Side-chain swaps in a minibinder against a streptococcal DUF1492 protein

The site on this DUF1492 domain-containing protein from Streptococcus is a helical surface where acidic and basic side chains lie among a few nonpolar ones. A binder has to cover the nonpolar patches while accommodating charges of both signs, and here a 63-residue minibinder meets that surface with two helices and the loop between them. All structures are computed models of the complex, and all binding outcomes are predictions drawn from them, not measurements.

Target sequence: MNKMTIINRLKNLKTIDIEIMSKRQEIVSLRSKVLKSPQFTNMPKGTHFGNATEKLNLQIIDDTDRINKEIAELYSERQILIRAIDSLDNNLERNVIRLYYLNNYTWLEISRQLNWSIRQLQRFKDNGVAKLEKILVN

Starting binder sequence: SQEEDERSSIHAARIFAEEGELDIAIDFARYSLIKMRARGGNPRLIRELERLLRETERRRAAQ

This is the structural model for those sequences.
């Protein structure tokens, strides 16, 4: 369970940019809550709510830190996969894998762009994926 | 542990900078430094993150 197959890592690549964008939007939402800190409100001095506000801000900082580390991990995974894909020396295998998994083209769109049957494109993909498995095993 | 968290923060900041996300790398490094200093963090790791922050700020200024 700790080691994902290469095909599962590639499937995750298809949505990785969307996941990053979603997590960035979560950080924006959290940041808006920090802007309501006592520094930017008309709260009376010495209220009991000052301590509760500090605890909320510390929670927001911890959540933001965690989400940013998750985003960094997603960027690292994307870079690892892109470098491996770009190391493939067969042009068709490399281009098919990029178009399908990184650029999210449908098989029909790739077929029209490259002028190959979908069946042949999937063979190029399978051959390239087998090579990627050897590259990323270490 | 606190050192593992500090190393993770430096790693994340470096990844953001490597991806060209210079604004995010700078913001994250600045917040991480505040957290590390407040907790009495490892001085060598604090200096490492400070160096990364300065280099990243120079890269952003050159754009």
């Amino acid at each position: 369970m700790n080691k994902m197959t290469i095909i599962n890592r590639l499937k995750n690549l298809k949505t990785i940019d969307i996941e990053i964008m979603s997590k960035r939007q979560e950080i924006v939402s959290l940041r808006s809550k920090v802007l309501k800190s006592p520094q930017f409100t008309n709260m009376p001095k010495g209220t009991h709510f000052g301590n509760a506000t500090e605890k909320l801000n510390l929670q927001i900082i911890d959540d933001t830190d965690r989400i940013n580390k998750e985003i960094a991990e997603l960027y690292s995974e994307r870079q690892i996969l892109i470098r491996a894909i770009d190391s493939l020396d067969n042009n068709l295998e490399r281009n098919v894998i990029r178009l399908y998994y990184l650029n999210n083209y449908t098989w029909l769109e790739i077929s029209r762009q490259l002028n190959w049957s979908i069946r042949q494109l999937q063979r190029f993909k399978d051959n390239g994926v087998a090579k990627l498995e050897k590259i990323l095993v270490n | 542990s606190q050192e593992e968290d500090e190393r993770s923060s430096i790693h994340a900041a470096r990844i953001f900078a490597e991806e060209g996300e210079l604004d995010i790398a700078i913001d994250f490094a600045r917040y991480s430094l505040i957290k590390m200093r407040a907790r009495g963090g490892n001085p060598r790791l604090i200096r490492e993150l400070e160096r990364l922050l300065r280099e990243t700020e120079r890269r952003r200024a050159a754009q």

In the starting design, binder D5, S8, S9 and A12 of the first helix gather around target K69, while binder I15, F16, E19 and E21 cover the region around target A72 and Y75. The second helix contributes I24, F28 and K35. Each swap is made in the binder and judged against the reference, the best design so far, which is initially the starting design.

F16Y is predicted to be deleterious. Binder F16, on the first helix, rests against target N68, I71, A72 and Y75, but with tyrosine the model cannot place the binder reliably. The added hydroxyl may be hard to accommodate in this partly nonpolar patch.

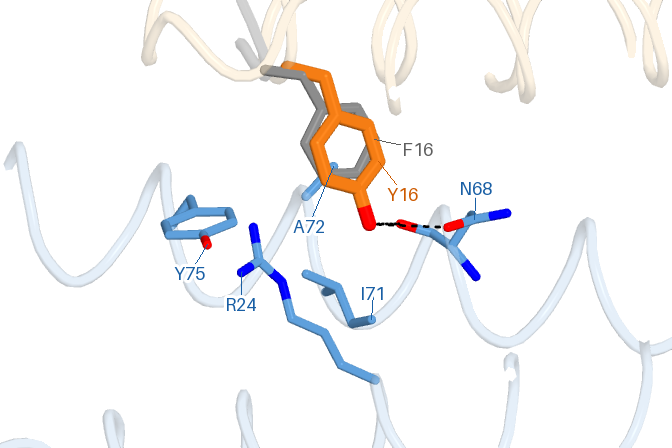
F16Y with target R24, N68, I71, A72 and Y75, showing the old side chain in gray, the new one in orange and target residues in blue. Throughout, dashed lines are the polar contacts of just the one model drawn; the text follows the consensus of the predictions, so the two can differ.

With F28W, computed binding goes down sharply. Binder F28, on the second helix, lies against target N68 and K69, and the tryptophan design has no dependable bound arrangement. The larger double ring probably fits this space less well.

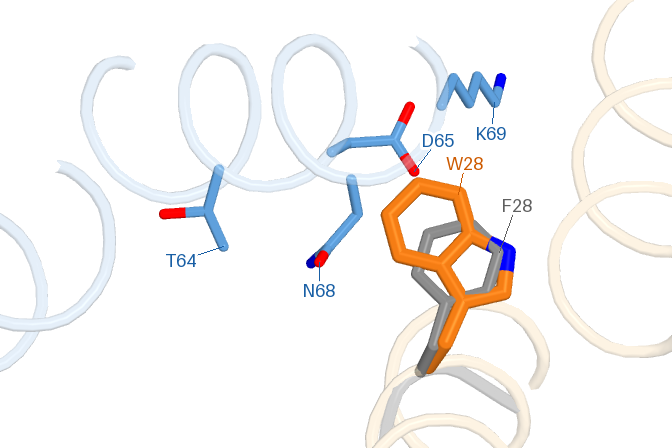
F28W laid onto the earlier design's pose, with target T64, D65, N68 and K69.

E19D scores far below the reference in the model. Binder E19, late in the first helix, leans on target Y75, whereas the aspartate design's position is uncertain. The charge is unchanged, so the cost may come from shorter reach or from aspartate's weaker helix preference.

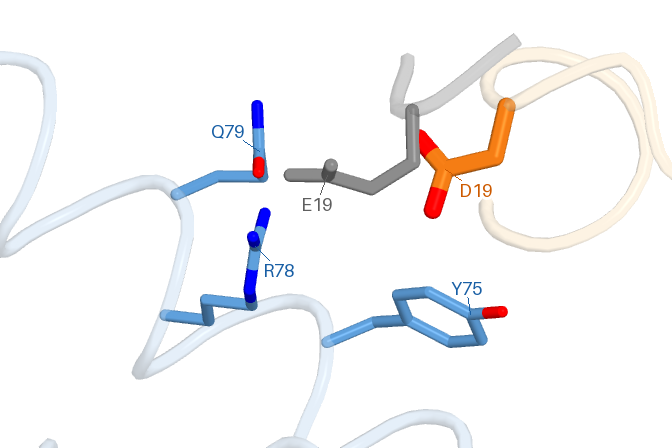
E19D with target Y75, R78 and Q79.

S32G is much less likely to bind, by the model. Binder S32 only grazes target D65, yet glycine leaves the complex poorly defined. So small a contact hardly explains the result; glycine's flexibility may weaken the second helix.

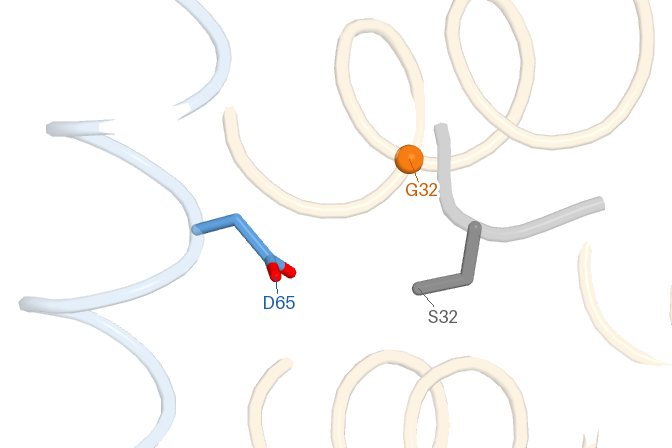
S32G with target D65.

F16M is predicted to be strongly deleterious. The ring's contacts with target N68, I71, A72 and Y75 give way to an unsettled complex. Methionine is nonpolar but flexible, so together with the tyrosine result this suggests a need for a flat, rigid and wholly nonpolar side chain.

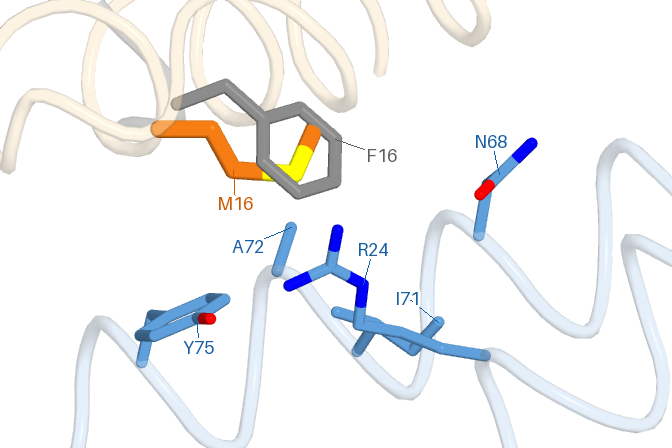
F16M with target R24, N68, I71, A72 and Y75.

Y31R scores far above the reference in the model. Binder Y31, on the second helix, has no consistent contact with the target, while the arginine forms a salt bridge with target D65. Binder D27 also gains a salt bridge with the target's own R31, and binder E19 a hydrogen bond to target Q79. The new arginine sits near target R31, a like charge, but the added pairings plausibly outweigh that repulsion. This design becomes the reference, and Y31R is carried forward.

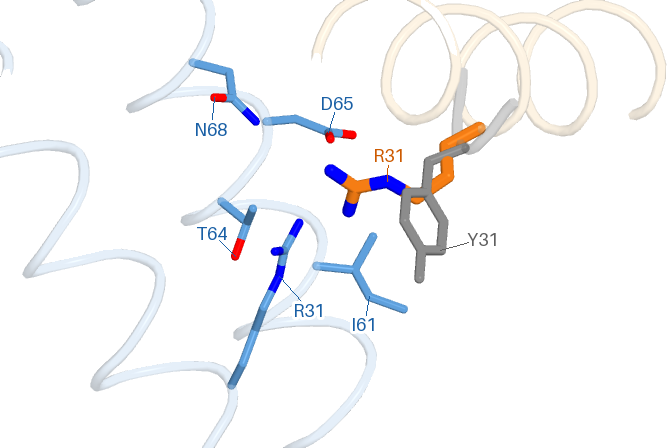
Y31R with target R31, I61, T64, D65 and N68.

F28N makes binding much less likely, by the model. The phenyl ring against target N68 and K69 is replaced by a small polar amide, and no reliable placement emerges. Asparagine presumably offers too little surface to cover these side chains.

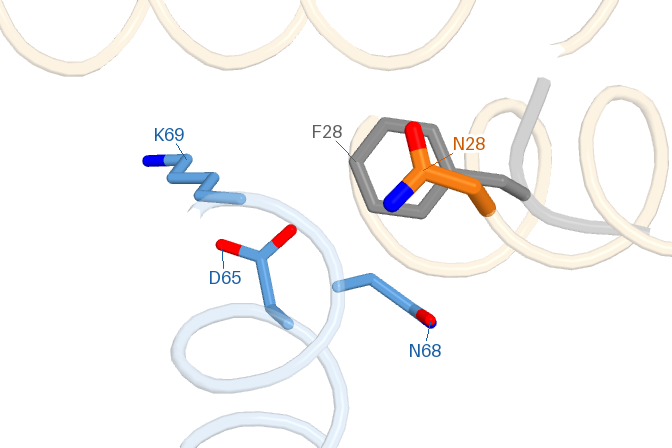
F28N with target D65, N68 and K69.

Computed binding also goes far down with F28P. The ring that meets target N68 and K69 is again lost, and the complex is uncertain. Proline lacks a backbone amide hydrogen and may additionally distort the second helix. With larger, polar and helix-breaking replacements all disfavored, phenylalanine appears to be a close fit here.

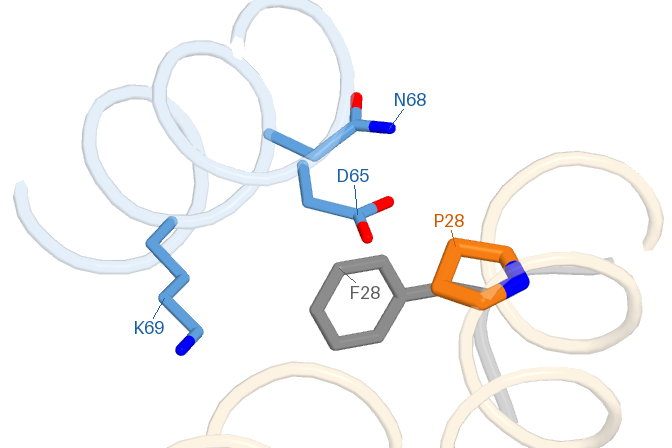
F28P with target D65, N68 and K69.

S8E scores below the reference in the model. In the current reference, binder S8 hydrogen-bonds to target K69. Glutamate might be expected to pair with that lysine, but it makes only marginal contact, and the hydrogen bond from binder S9 to K69 disappears too. Opposite charge evidently does not compensate for the geometry of a short hydroxyl.

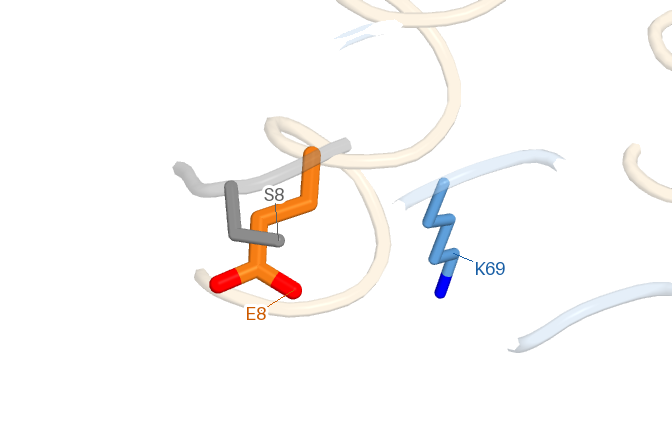
S8E with target K69.

S8V is predicted to be strongly deleterious. Valine lies against target K69 but cannot replace the serine's hydrogen bond, and binder S9 again loses its own. Nonpolar contact seems a poor substitute for polar partners to the lysine.

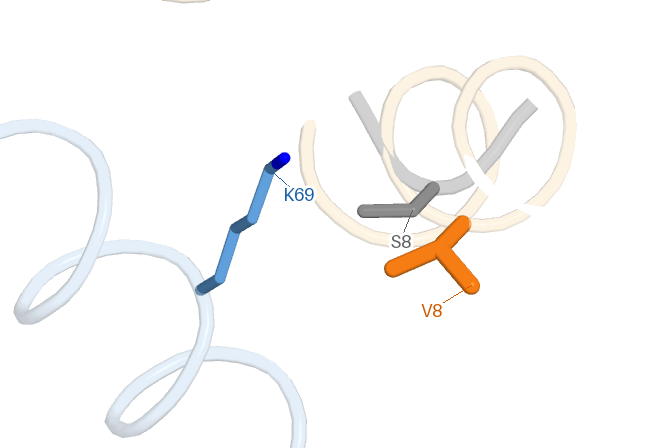
S8V with target K69.

I15V is predicted to be neutral. In the reference, binder I15 on the first helix touches target A72, Y75 and S76, and valine keeps A72 and Y75. The contact with S76 thus appears dispensable. The reference retains isoleucine.

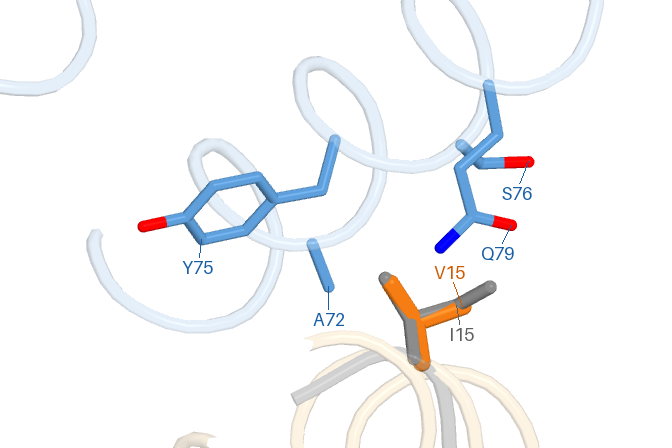
I15V with target A72, Y75, S76 and Q79.

With A12I, the design is far less likely to bind, by the model. Binder A12 sets its methyl group against target K69, and with isoleucine there is no well-defined complex. The branched side chain probably needs more room than the helices leave between them.

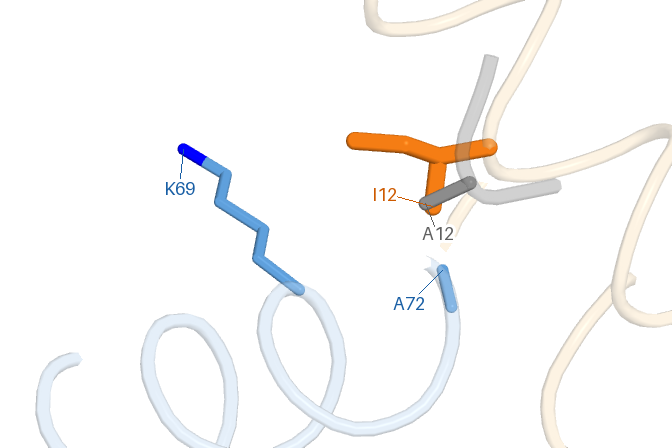
A12I with target K69 and A72.

Computed binding goes down with S9E. Binder S9 hydrogen-bonds to target K69, which the glutamate only brushes. Salt bridges from binder D5 to target K69 and from binder D27 to target R31 are lost, although binder R31 gains packing on target D65. As at position 8, a longer acidic side chain seems to disturb the arrangement around the lysine.

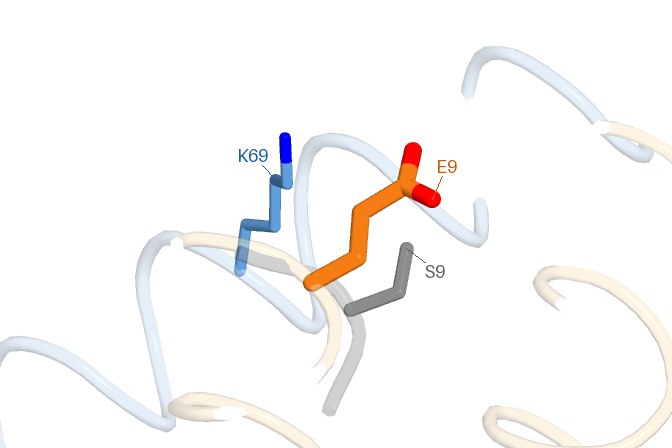
S9E with target K69.

K35I scores far below the reference in the model. Binder K35, on the second helix, forms a salt bridge with target D65 in the starting design but only skims it in the current reference. The isoleucine design cannot be placed with confidence. That faint contact does not account for the loss, though a positive charge may matter beside this acidic part of the target.

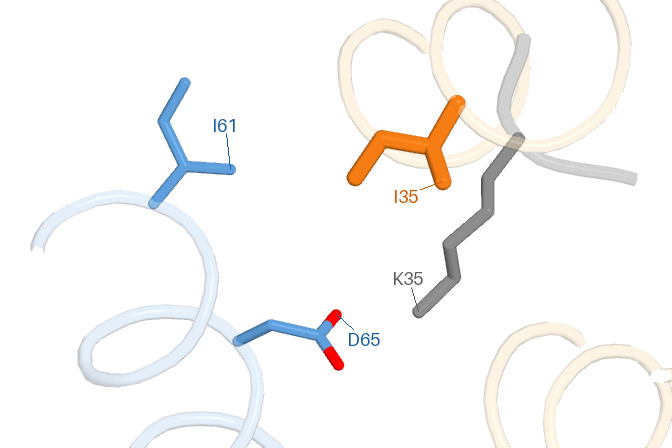
K35I with target I61 and D65.

S9Y is predicted to be strongly deleterious. The serine's hydrogen bond to target K69 goes, tyrosine finds no lasting contact, and binder D5 loses its salt bridge with K69. Both replacements at position 9 break these same links, suggesting that serine's small size and short reach matter.

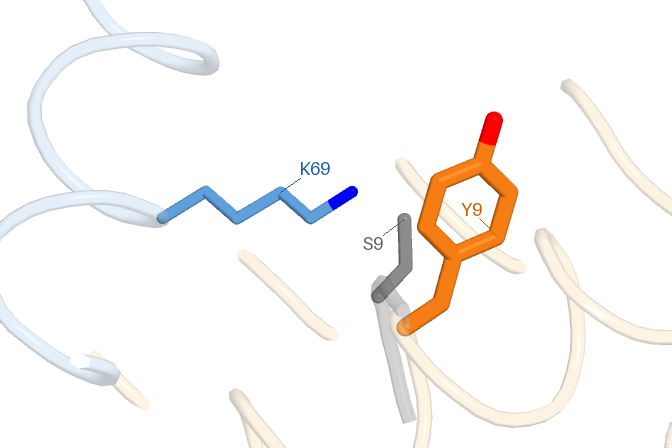
S9Y with target K69.

I15F sends computed binding steeply down. The isoleucine's contacts with target A72, Y75 and S76 are exchanged for an unresolved binding mode. Since valine is tolerated, the position seems to accept a smaller branched side chain but not a bulky ring.

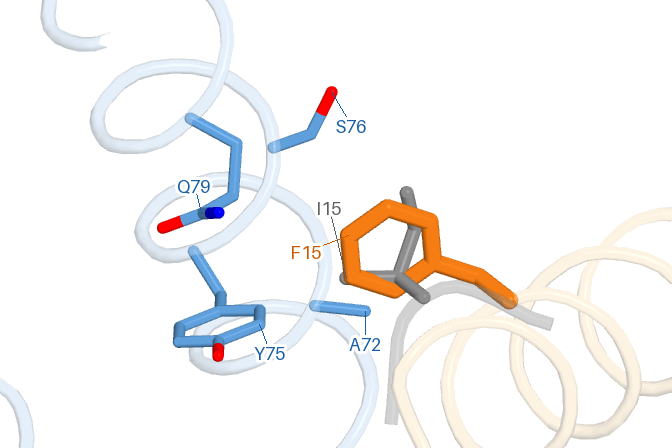
I15F with target A72, Y75, S76 and Q79.

F16M, now made in the reference carrying Y31R, is much less likely to bind, by the model. Removing the ring from target N68, I71, A72 and Y75 again leaves the binder's position uncertain. The salt bridges that accompany Y31R apparently cannot make up for this packing.

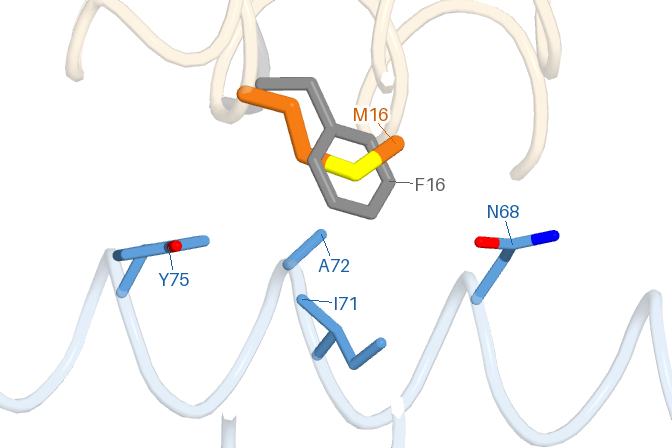
F16M with target N68, I71, A72 and Y75.

E21R is predicted to be beneficial. In the reference, binder E21 in the loop forms a salt bridge with target R24 and a hydrogen bond to target Y75. Arginine gives up the salt bridge, but also hydrogen-bonds to Y75 and adds packing against it. Elsewhere, binder R31 gains packing on target R31 and I61, while binder D5 moves near the like-charged target D65. Binder I15 loses contact with target Y75, and binder E19 its hydrogen bond to target Q79. These mixed changes give no single explanation, but the long arginine may suit the tyrosine and let the second helix settle closer. This design becomes the reference, carrying both Y31R and E21R.

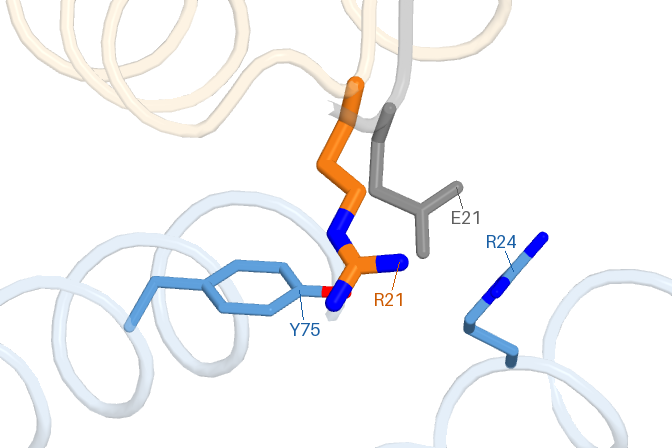
E21R with target R24 and Y75.

S8K scores far below the reference in the model. Binder S8 both touches and hydrogen-bonds to target K69, whereas lysine keeps only the packing and brings a like charge. Binder R31, I34 and K35 all lose contact with target I61, hinting at a shift of the whole binder. Acidic, nonpolar and basic replacements all forfeit the serine's hydrogen bond, which is their likeliest shared defect.

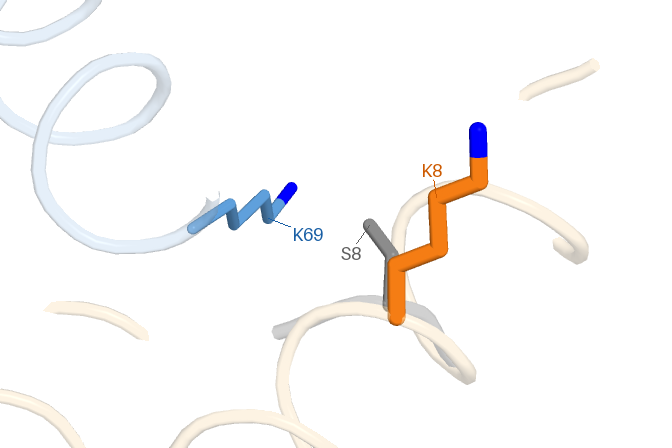
S8K with target K69.

The best design overall carries E21R and Y31R. It is far more likely to bind than the starting design, by the model, and its interface is predicted with confidence.

Final binder sequence: SQEEDERSSIHAARIFAEEGRLDIAIDFARRSLIKMRARGGNPRLIRELERLLRETERRRAAQ

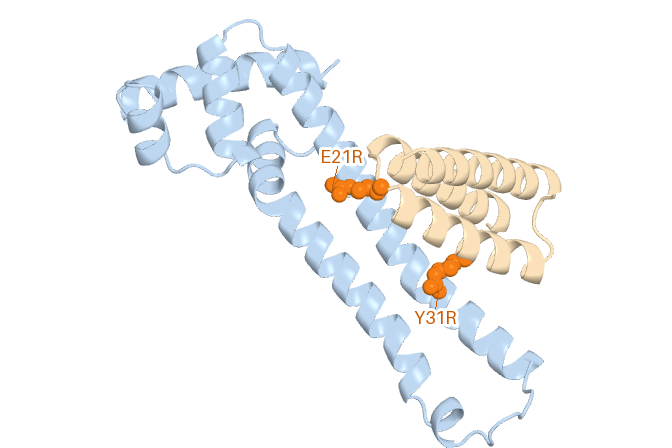
The whole final complex, with the target in pale blue, the binder in pale orange and the side chains changed by E21R and Y31R as orange spheres.

On the binder's first helix, the predictions favor small residues around target K69: serines at 8 and 9 for hydrogen bonds and alanine at 12 for close approach, alongside a salt bridge from binder D5. They favor phenylalanine at 16, against target N68, I71, A72 and Y75, and at 28, against target D65, N68 and K69. Position 15 takes isoleucine or valine over target A72, while target Y75 is best served, among the options tried, by glutamate at 19 and arginine at 21.

On the second helix, the predictions favor long basic side chains at 31 and 35. In the final model, binder R31 lies against target R31 and I61, its earlier salt bridge no longer evident, and binder K35 pairs with target D62 and D65 while touching L58 and I61. Binder D27 and R39 add salt bridges to target R31 and D62, respectively, though neither is tested by a swap. The predictions disfavor larger side chains at 8, 9, 12 and 15, the tested replacements of either phenylalanine, a shorter acid at 19, isoleucine at 35, and glycine or proline within the second helix. A charge chosen only because it is opposite to a nearby target residue is no assurance of better computed binding.